The target was the Cyclic-phosphate processing Receiver domain-containing protein.

Target sequence: MKLWVDDIRTPPEGWAWAKTSDEALWLIDVAAYSGRDFEAISLDHDLGGDDTTRPVVLWMAEHDHWPGRVHVHSSNPPGVEWLRGMVERYGPGVTLR

Starting minibinder sequence: SAKEQRAARIVAEALKDPNPGLINATAVVLVLVLAGPETPPNVVEAIRGMSREMREGIIEAFEYLKDDDYAPAIERAKRLLRQ

Predicted complex (target, then binder):
Amino acid sequence: MKLWVDDIRTPPEGWAWAKTSDEALWLIDVAAYSGRDFEAISLDHDLGGDDTTRPVVLWMAEHDHWPGRVHVHSSNPPGVEWLRGMVERYGPGVTLR
Amino acid sequence: SAKEQRAARIVAEALKDPNPGLINATAVVLVLVLAGPETPPNVVEAIRGMSREMREGIIEAFEYLKDDDYAPAIERAKRLLRQ
């Protein structure tokens, strides 16, 4: 199962949809308890108002709990840089130092 | 397993007091729980207590969740929601 995190743009076919950081965090947390991880998560950065996907990435890094792949589909260059930087440093398959 | 039982409790509680702002998330976690080897009785009971409006909202969310590996669980969820 793959997860699309975006407040406005509908997901590609075959992707589950989360519209807020709280919704995405809840899904990731429940999936972990079910023993079923997402094979991929694709992140917008801005989710409306002050909401972003930064808390989602911070949670994954703090718990060392990542999907098989992380994609970033945001058009916000500073947001993309921050998200990709976190994934490159702490993401799936990275040995933390 | 204890992890699967905890996930079933979380989903059952969400279904008993559904949040319209989490309808897509609720649909996904229901499918994840129903993809397990057993159908949790507490989830089935929670579905029976749901309003028609919320059941239909969850069924509509499945239009965005066309995953072949989860197709049996999605069909099971639809049967339970349409009872």

All structures and binding effects here are computed estimates that only experiments could confirm.

## Variant 1

Comment on V11F with Y70D: predicted to hurt binding badly. In the starting binder, V11 on helix 1 only grazed target V30, while loop residue Y70 lay against target M1 and R36. The variant could not be placed reliably on the target. Trading an aromatic ring for a short carboxylate may have cost packing, but neither mutation was tested alone. The starting design remained the baseline.

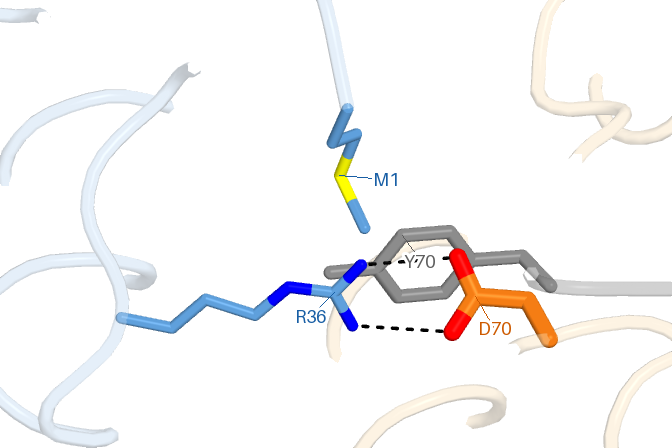
Y70D beside target M1 and R36, with the old side chain gray, the new one orange and target residues blue. In every panel, a dashed line is a polar contact in that particular model; some don't hold up in repeat predictions, and the text doesn't count them.

## Variant 2

Calculations indicated that K66M with Y70F disfavored complex formation. Both were binder loop positions, K66 having touched target E13, and Y70 target M1 and R36. The mutations removed a positive charge beside a glutamate and the hydroxyl of the tyrosine. Without a dependable model of the complex, either remained a possible cause, and neither was kept.

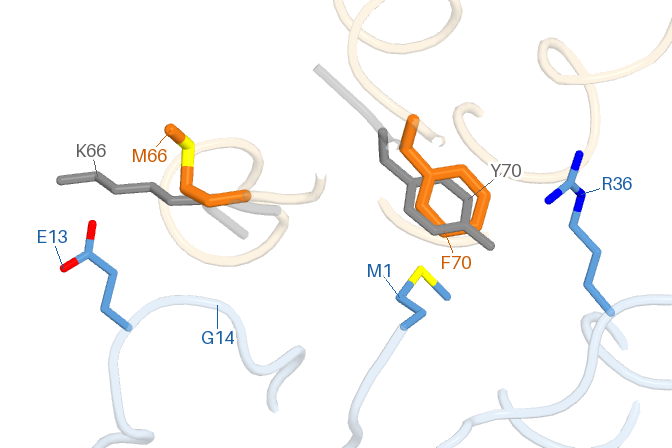
Y70F and K66M with target M1, E13, G14 and R36.

## Variant 3

What V28M with D67Y produced was weaker predicted binding. Binder V28, on helix 2, had nestled among target M1, A16, L27 and F38, while loop residue D67 sat near the like charge of target E39. No trustworthy bound arrangement emerged. The longer methionine may have fitted poorly enough to outweigh any relief of repulsion. The baseline stood.

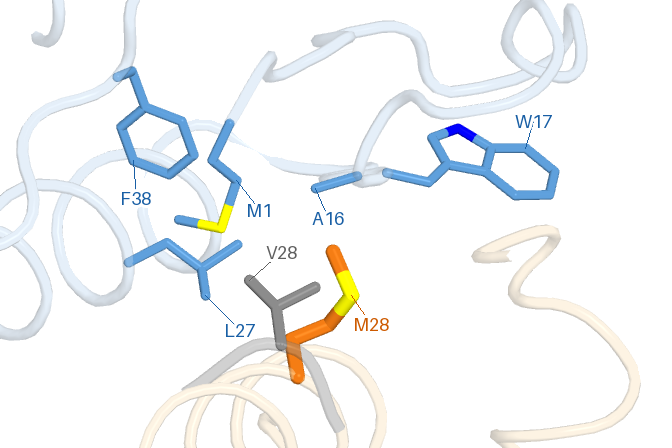
V28M among target M1, A16, W17, L27 and F38.

## Variant 4

Evaluated K3D with Y64R. Predicted verdict: a large gain. On binder helix 1, D3 rested against target Y33 as the lysine had. On helix 4, Y64 had packed against target T10, P11 and W17, whereas R64 made a backbone-to-backbone hydrogen bond with target G14.

Elsewhere, binder K66 gained a salt bridge to target E13 and binder L32 reached target V30, while binder A7 and A25 lost touch with target S34 and L27, respectively. The binder may have settled into a better position, though the credit could not be divided. Both mutations entered the baseline.

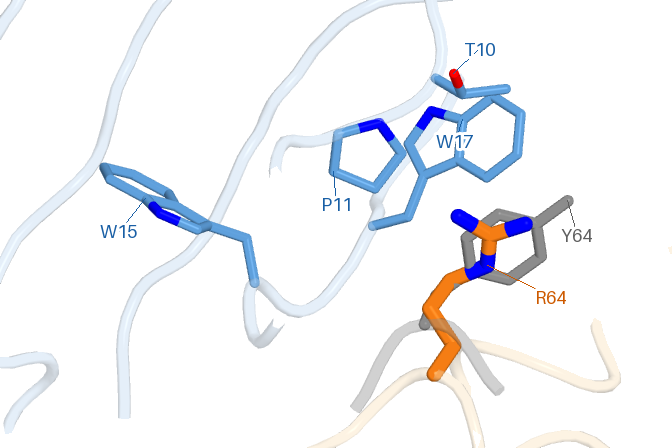
Y64R with target T10, P11, W15 and W17.

## Variant 5

What D3L, E4V and L65T did to predicted binding, relative to the baseline, was reduce it sharply. Binder D3 had leaned on target Y33, binder E4 had shared a backbone hydrogen bond with that tyrosine, and L65 on helix 4 had covered target A16. The variant's placement was too uncertain to show whether the greasier start of helix 1 or the shorter, more polar T65 was responsible. All were dropped.

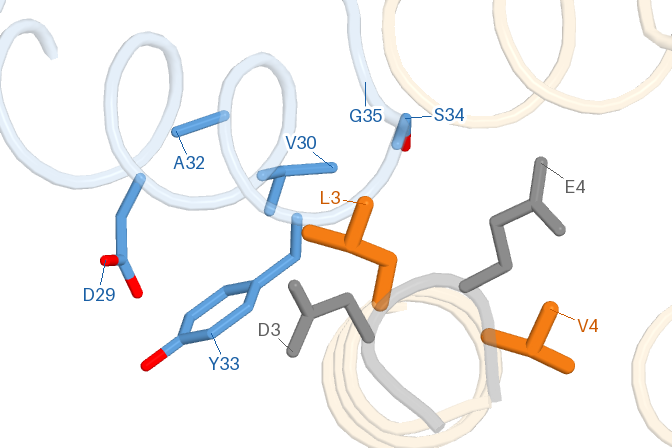
D3L and E4V, overlaid on the earlier design's pose, near target V30, A32, Y33 and S34.

## Variant 6

V29A, V33M and G36N together seemed to diminish predicted affinity. On binder helix 2, V29 had touched target W26, L27 and V30, but alanine reached only W26. Binder M33 pressed on target V30, which the valine had merely brushed, and loop residue N36 made little contact. Binder N24 picked up target W17, while binder E4 lost its hydrogen bond to target Y33. These mixed changes pointed to no single cause, and the baseline was retained.

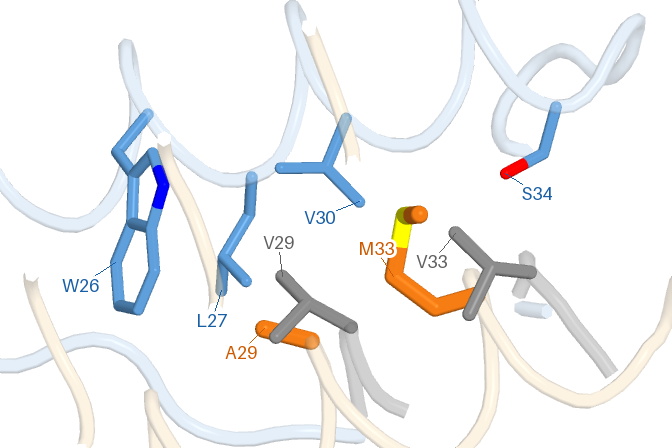
V29A and V33M with target W26, L27, V30 and S34.

## Variant 7

Comment on I10E with V28F: expected to hurt binding severely. Binder I10, on helix 1, had lain against target W26 and Y33. Glutamate kept only Y33 and brought a negative charge close to target D29, probably a poor exchange. Binder F28 reached target W17 but left M1. Binder R6 also lost its hydrogen bond to target Y33, and binder A35 and L65 lost packing, suggesting a wider disturbance. Neither mutation was kept.

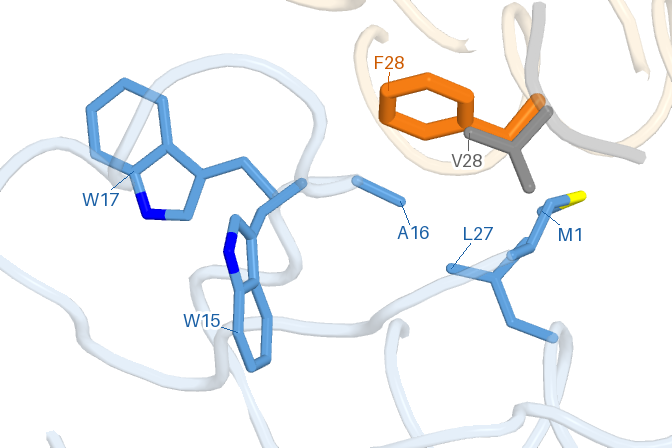
V28F among target M1, W15, A16, W17 and L27.

## Variant 8

Calculations indicated that A25W with D67F strongly disfavored complex formation. Binder A25, on helix 2, had sat against target W26, and binder D67 had hydrogen-bonded to the backbone of target M1. The variant had no reliable bound structure. Tryptophan may have been too large for the alanine's space, and a phenylalanine side chain could not have supplied that hydrogen bond. Both were discarded.

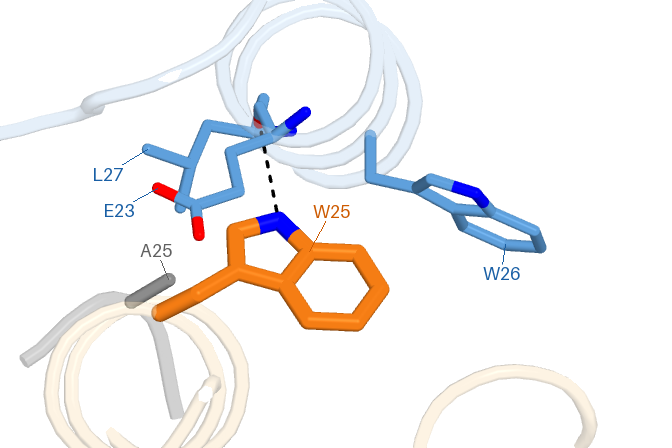
A25W with target E23, W26 and L27.

## Variant 9

What R6E, I10L and V29G produced was tighter predicted binding. On binder helix 1, E6 still rested on target Y33 without the arginine's hydrogen bond, and L10 met target V30 and Y33 in place of W26 and Y33. Binder G29 only skimmed target W26, L27 and V30, where valine had packed.

Meanwhile binder V11 gained target W26, binder A25 shifted from target W26 to L27, and binder R64 gained target W17. Removing the side chain at position 29 may have let its neighbors settle closer, although that effect was not isolated. All three mutations joined the baseline.

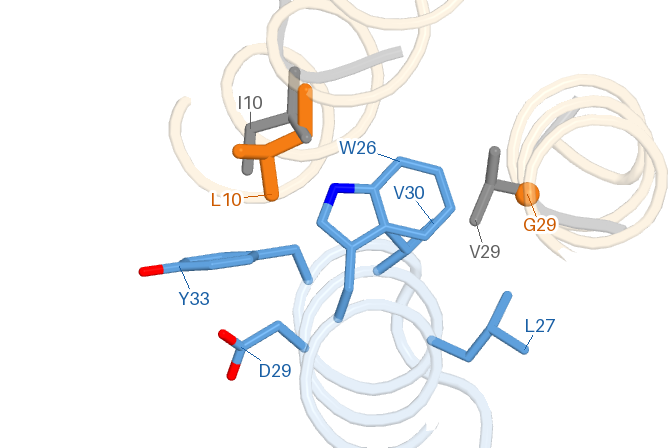
I10L and V29G with target W26, L27, D29, V30 and Y33.

## Variant 10

Evaluated R64T with K66Y. Predicted verdict: a loss. Binder T64 preserved the backbone hydrogen bond with target G14 but not the arginine's packing against P11, W15 and W17. Binder Y66 touched target E13 and G14 but, being uncharged, gave up the salt bridge to E13. Either loss could have outweighed a new contact between binder L65 and target M1. The baseline was unchanged.

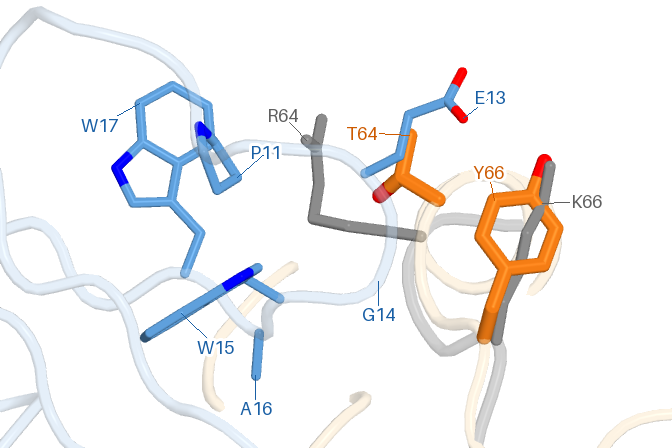
R64T and K66Y with target P11, E13, G14, W15 and W17.

## Variant 11

What V28T with F62A did to computed binding, relative to the baseline, was improve it. Binder T28, similar to valine in size and branching, kept its contacts with target M1, A16 and L27. Position 62, on binder helix 4, had no consistent target contact before or after. Binder N24 gained target W17, while binder R64 lost target P11, W17 and the hydrogen bond with G14. The contacts did not explain the gain. Both mutations were carried forward.

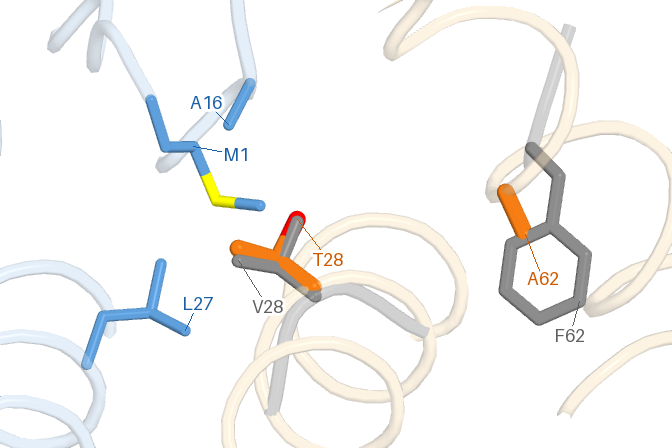
V28T and F62A, shown with target M1, A16 and L27.

## Variant 12

G29F with K66D seemed to diminish modelled affinity greatly. Binder F29 packed against target W26, L27 and V30, but binder V11 lost W26 and V30, and binder A14 lost W26, as though the ring had displaced helix 1. Binder D66 forfeited the salt bridge to target E13 and scarcely reached G14. Crowding and charge reversal were both plausible causes, and neither mutation was retained.

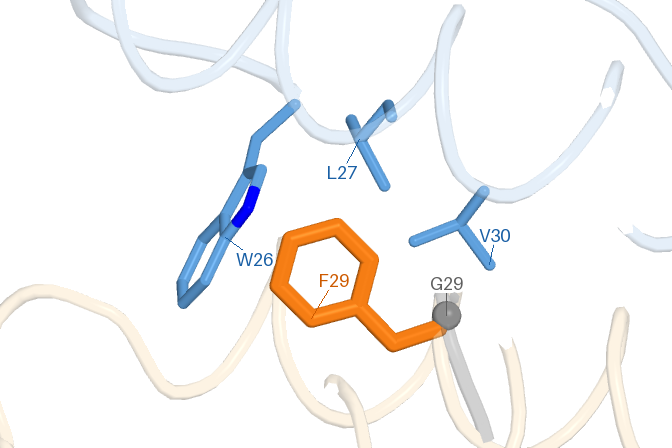
G29F with target W26, L27 and V30.

## Variant 13

Comment on G36N with L65I: predicted to matter little for binding. Binder G36 had hardly reached target R36, whereas asparagine hydrogen-bonded to it and to the backbone of target S34. Binder position 65 traded target A16 for M1. The new hydrogen bonds may only have replaced bonds to water, or the mutations may have offset each other. The baseline stayed as it was.

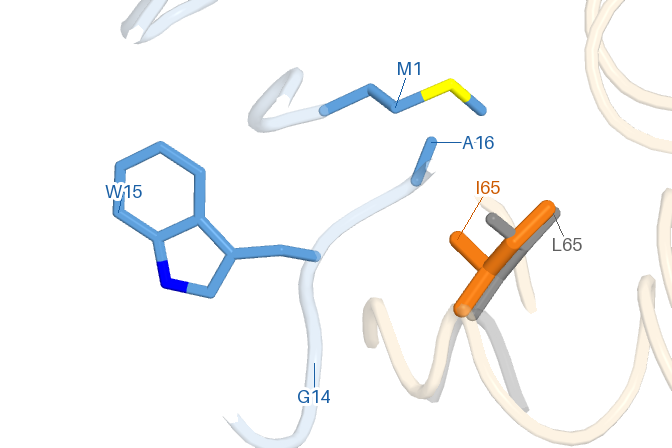
L65I with target M1, G14, W15 and A16.

## Variant 14

Calculations indicated that A7Y with D67V heavily disfavored complex formation. On binder helix 1, Y7 added target S34 to the alanine's contact with Y33. Binder V67 escaped the like charge of target E39 but lost the hydrogen bond to the M1 backbone and only grazed G14. That bond may have been worth more than the repulsion cost, or the tyrosine may have been too bulky. Both were set aside.

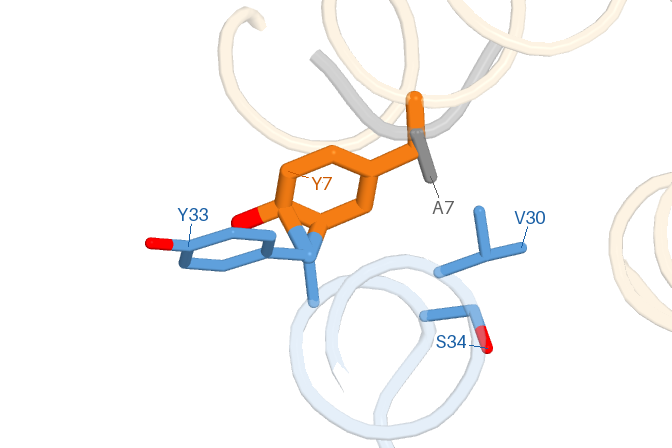
A7Y with target V30, Y33 and S34.

## Variant 15

What G29Y with L32Y produced was much weaker predicted binding. On binder helix 2, Y29 pressed on target W26 and V30, which glycine had only skimmed. Binder Y32 kept target M1 and A31, lost V30 and reached R36 and F38. Binder T28 also gained target F38, but binder A35 lost its packing against target R36. The large rings probably overfilled a close-fitting surface, and neither was kept.

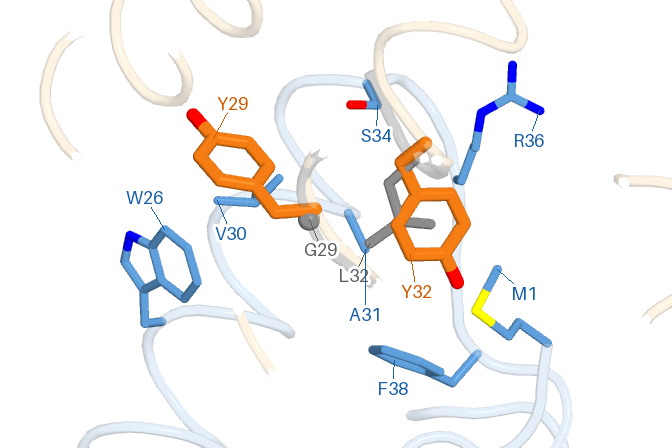
L32Y and G29Y with target M1, W26, V30, A31, R36 and F38.

## Variant 16

Evaluated L10F, L32S and L65M. Predicted verdict: a large loss. Binder F10 touched target W26, V30 and Y33, just as the baseline leucine did, and binder M65 moved from target A16 to M1. Binder L32 had packed against target M1, V30 and A31, which the small, polar serine hardly reached. That lost hydrophobic contact was the likeliest cause, though it was not tested separately. The baseline held.

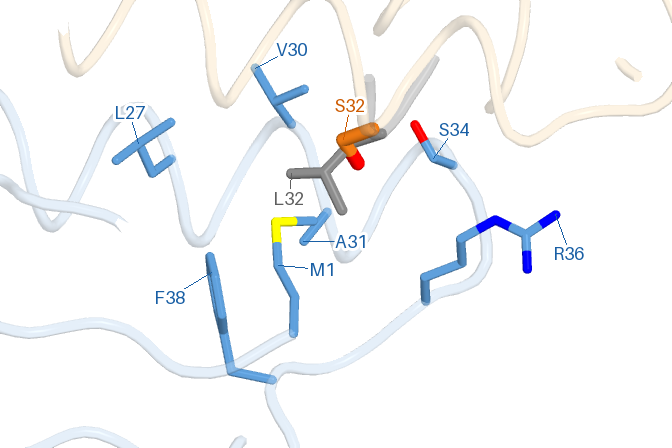
L32S among target M1, V30, A31, S34 and R36.

## Variant 17

G29V with A35E seemed to lower predicted affinity. The restored binder V29 again met target W26, L27 and V30, and binder A25 regained W26. However, binder L10 lost target V30 and binder V11 lost target W26, consistent with valine competing with helix 1. On helix 2, E35 touched target R36 without forming a salt bridge or keeping the alanine's backbone hydrogen bond, and binder Y70 lost R36. Both mutations were dropped.

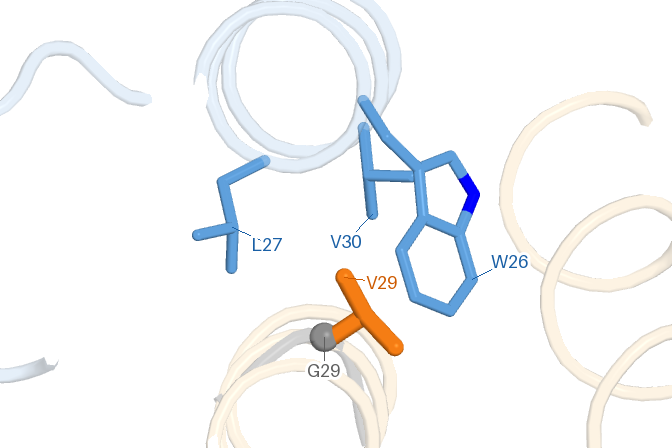
G29V with target W26, L27 and V30.

## Variant 18

What V11Y with T28Y did to expected binding was reduce it far below the baseline. Binder Y11 kept target W26 but lost V30. Binder Y28 exchanged target M1 for W17, as phenylalanine had earlier, suggesting that rings fitted this site poorly. Binder N24 lost target W17, while binder A25 gained target W26. Neither mutation was adopted.

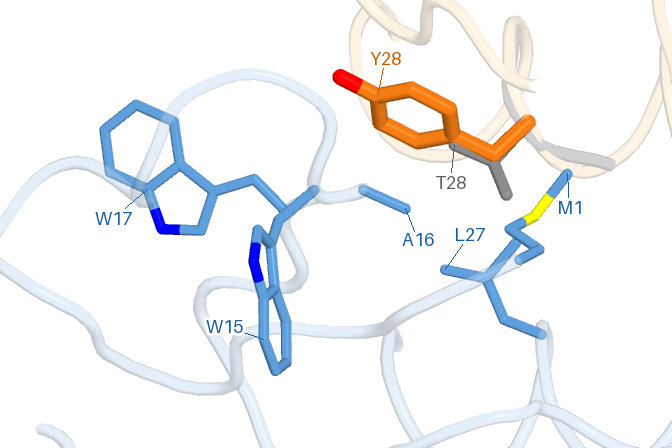
T28Y among target M1, W15, A16, W17 and L27.

## Final design and target preferences

The best design was variant 11, which carried K3D, R6E, I10L, V28T, V29G, F62A and Y64R. It was predicted to bind far better than the start, and its interface was modelled with confidence.

Final sequence: SADEQEAARLVAEALKDPNPGLINATATGLVLVLAGPETPPNVVEAIRGMSREMREGIIEAAERLKDDDYAPAIERAKRLLRQ

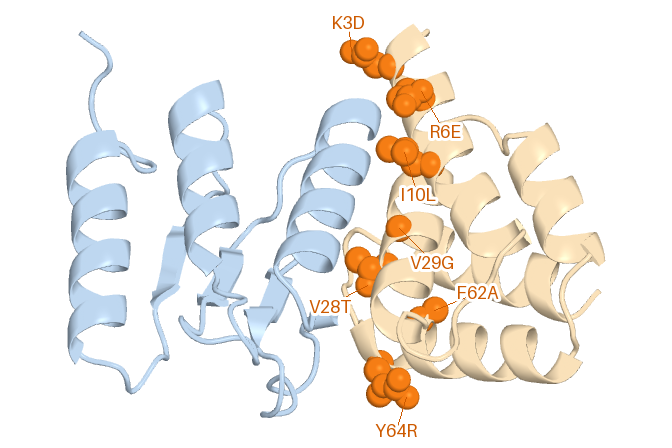
The whole final complex, with the target pale blue, the binder pale orange and side chains that differ from the start as orange spheres.

Because mutations always came in groups, preferences at single positions remained inferences. On binder helix 1, the predictions favored modest hydrophobic side chains (A7, L10, V11 and A14) across the patch formed by target W26, V30 and Y33, with acidic residues accepted at binder positions 3 and 6. On helix 2, they favored a small A25, a compact threonine at 28 against target M1, A16 and L27, and leucine at 32 against target M1, V30 and A31. Glycine fared best at binder position 29, in the company of E6 and L10, and binder A35 kept a backbone hydrogen bond to target R36.

In the binder loop after helix 4, the predictions favored a positive K66 for target E13, the hydrogen-bonding D67 for the target M1 backbone, and Y70 against target M1 and R36. They disfavored variants with aromatic rings at binder positions 7, 11, 25, 28, 29 or 32, a negative charge at 10, a small polar residue at 32, or replacements of those loop residues.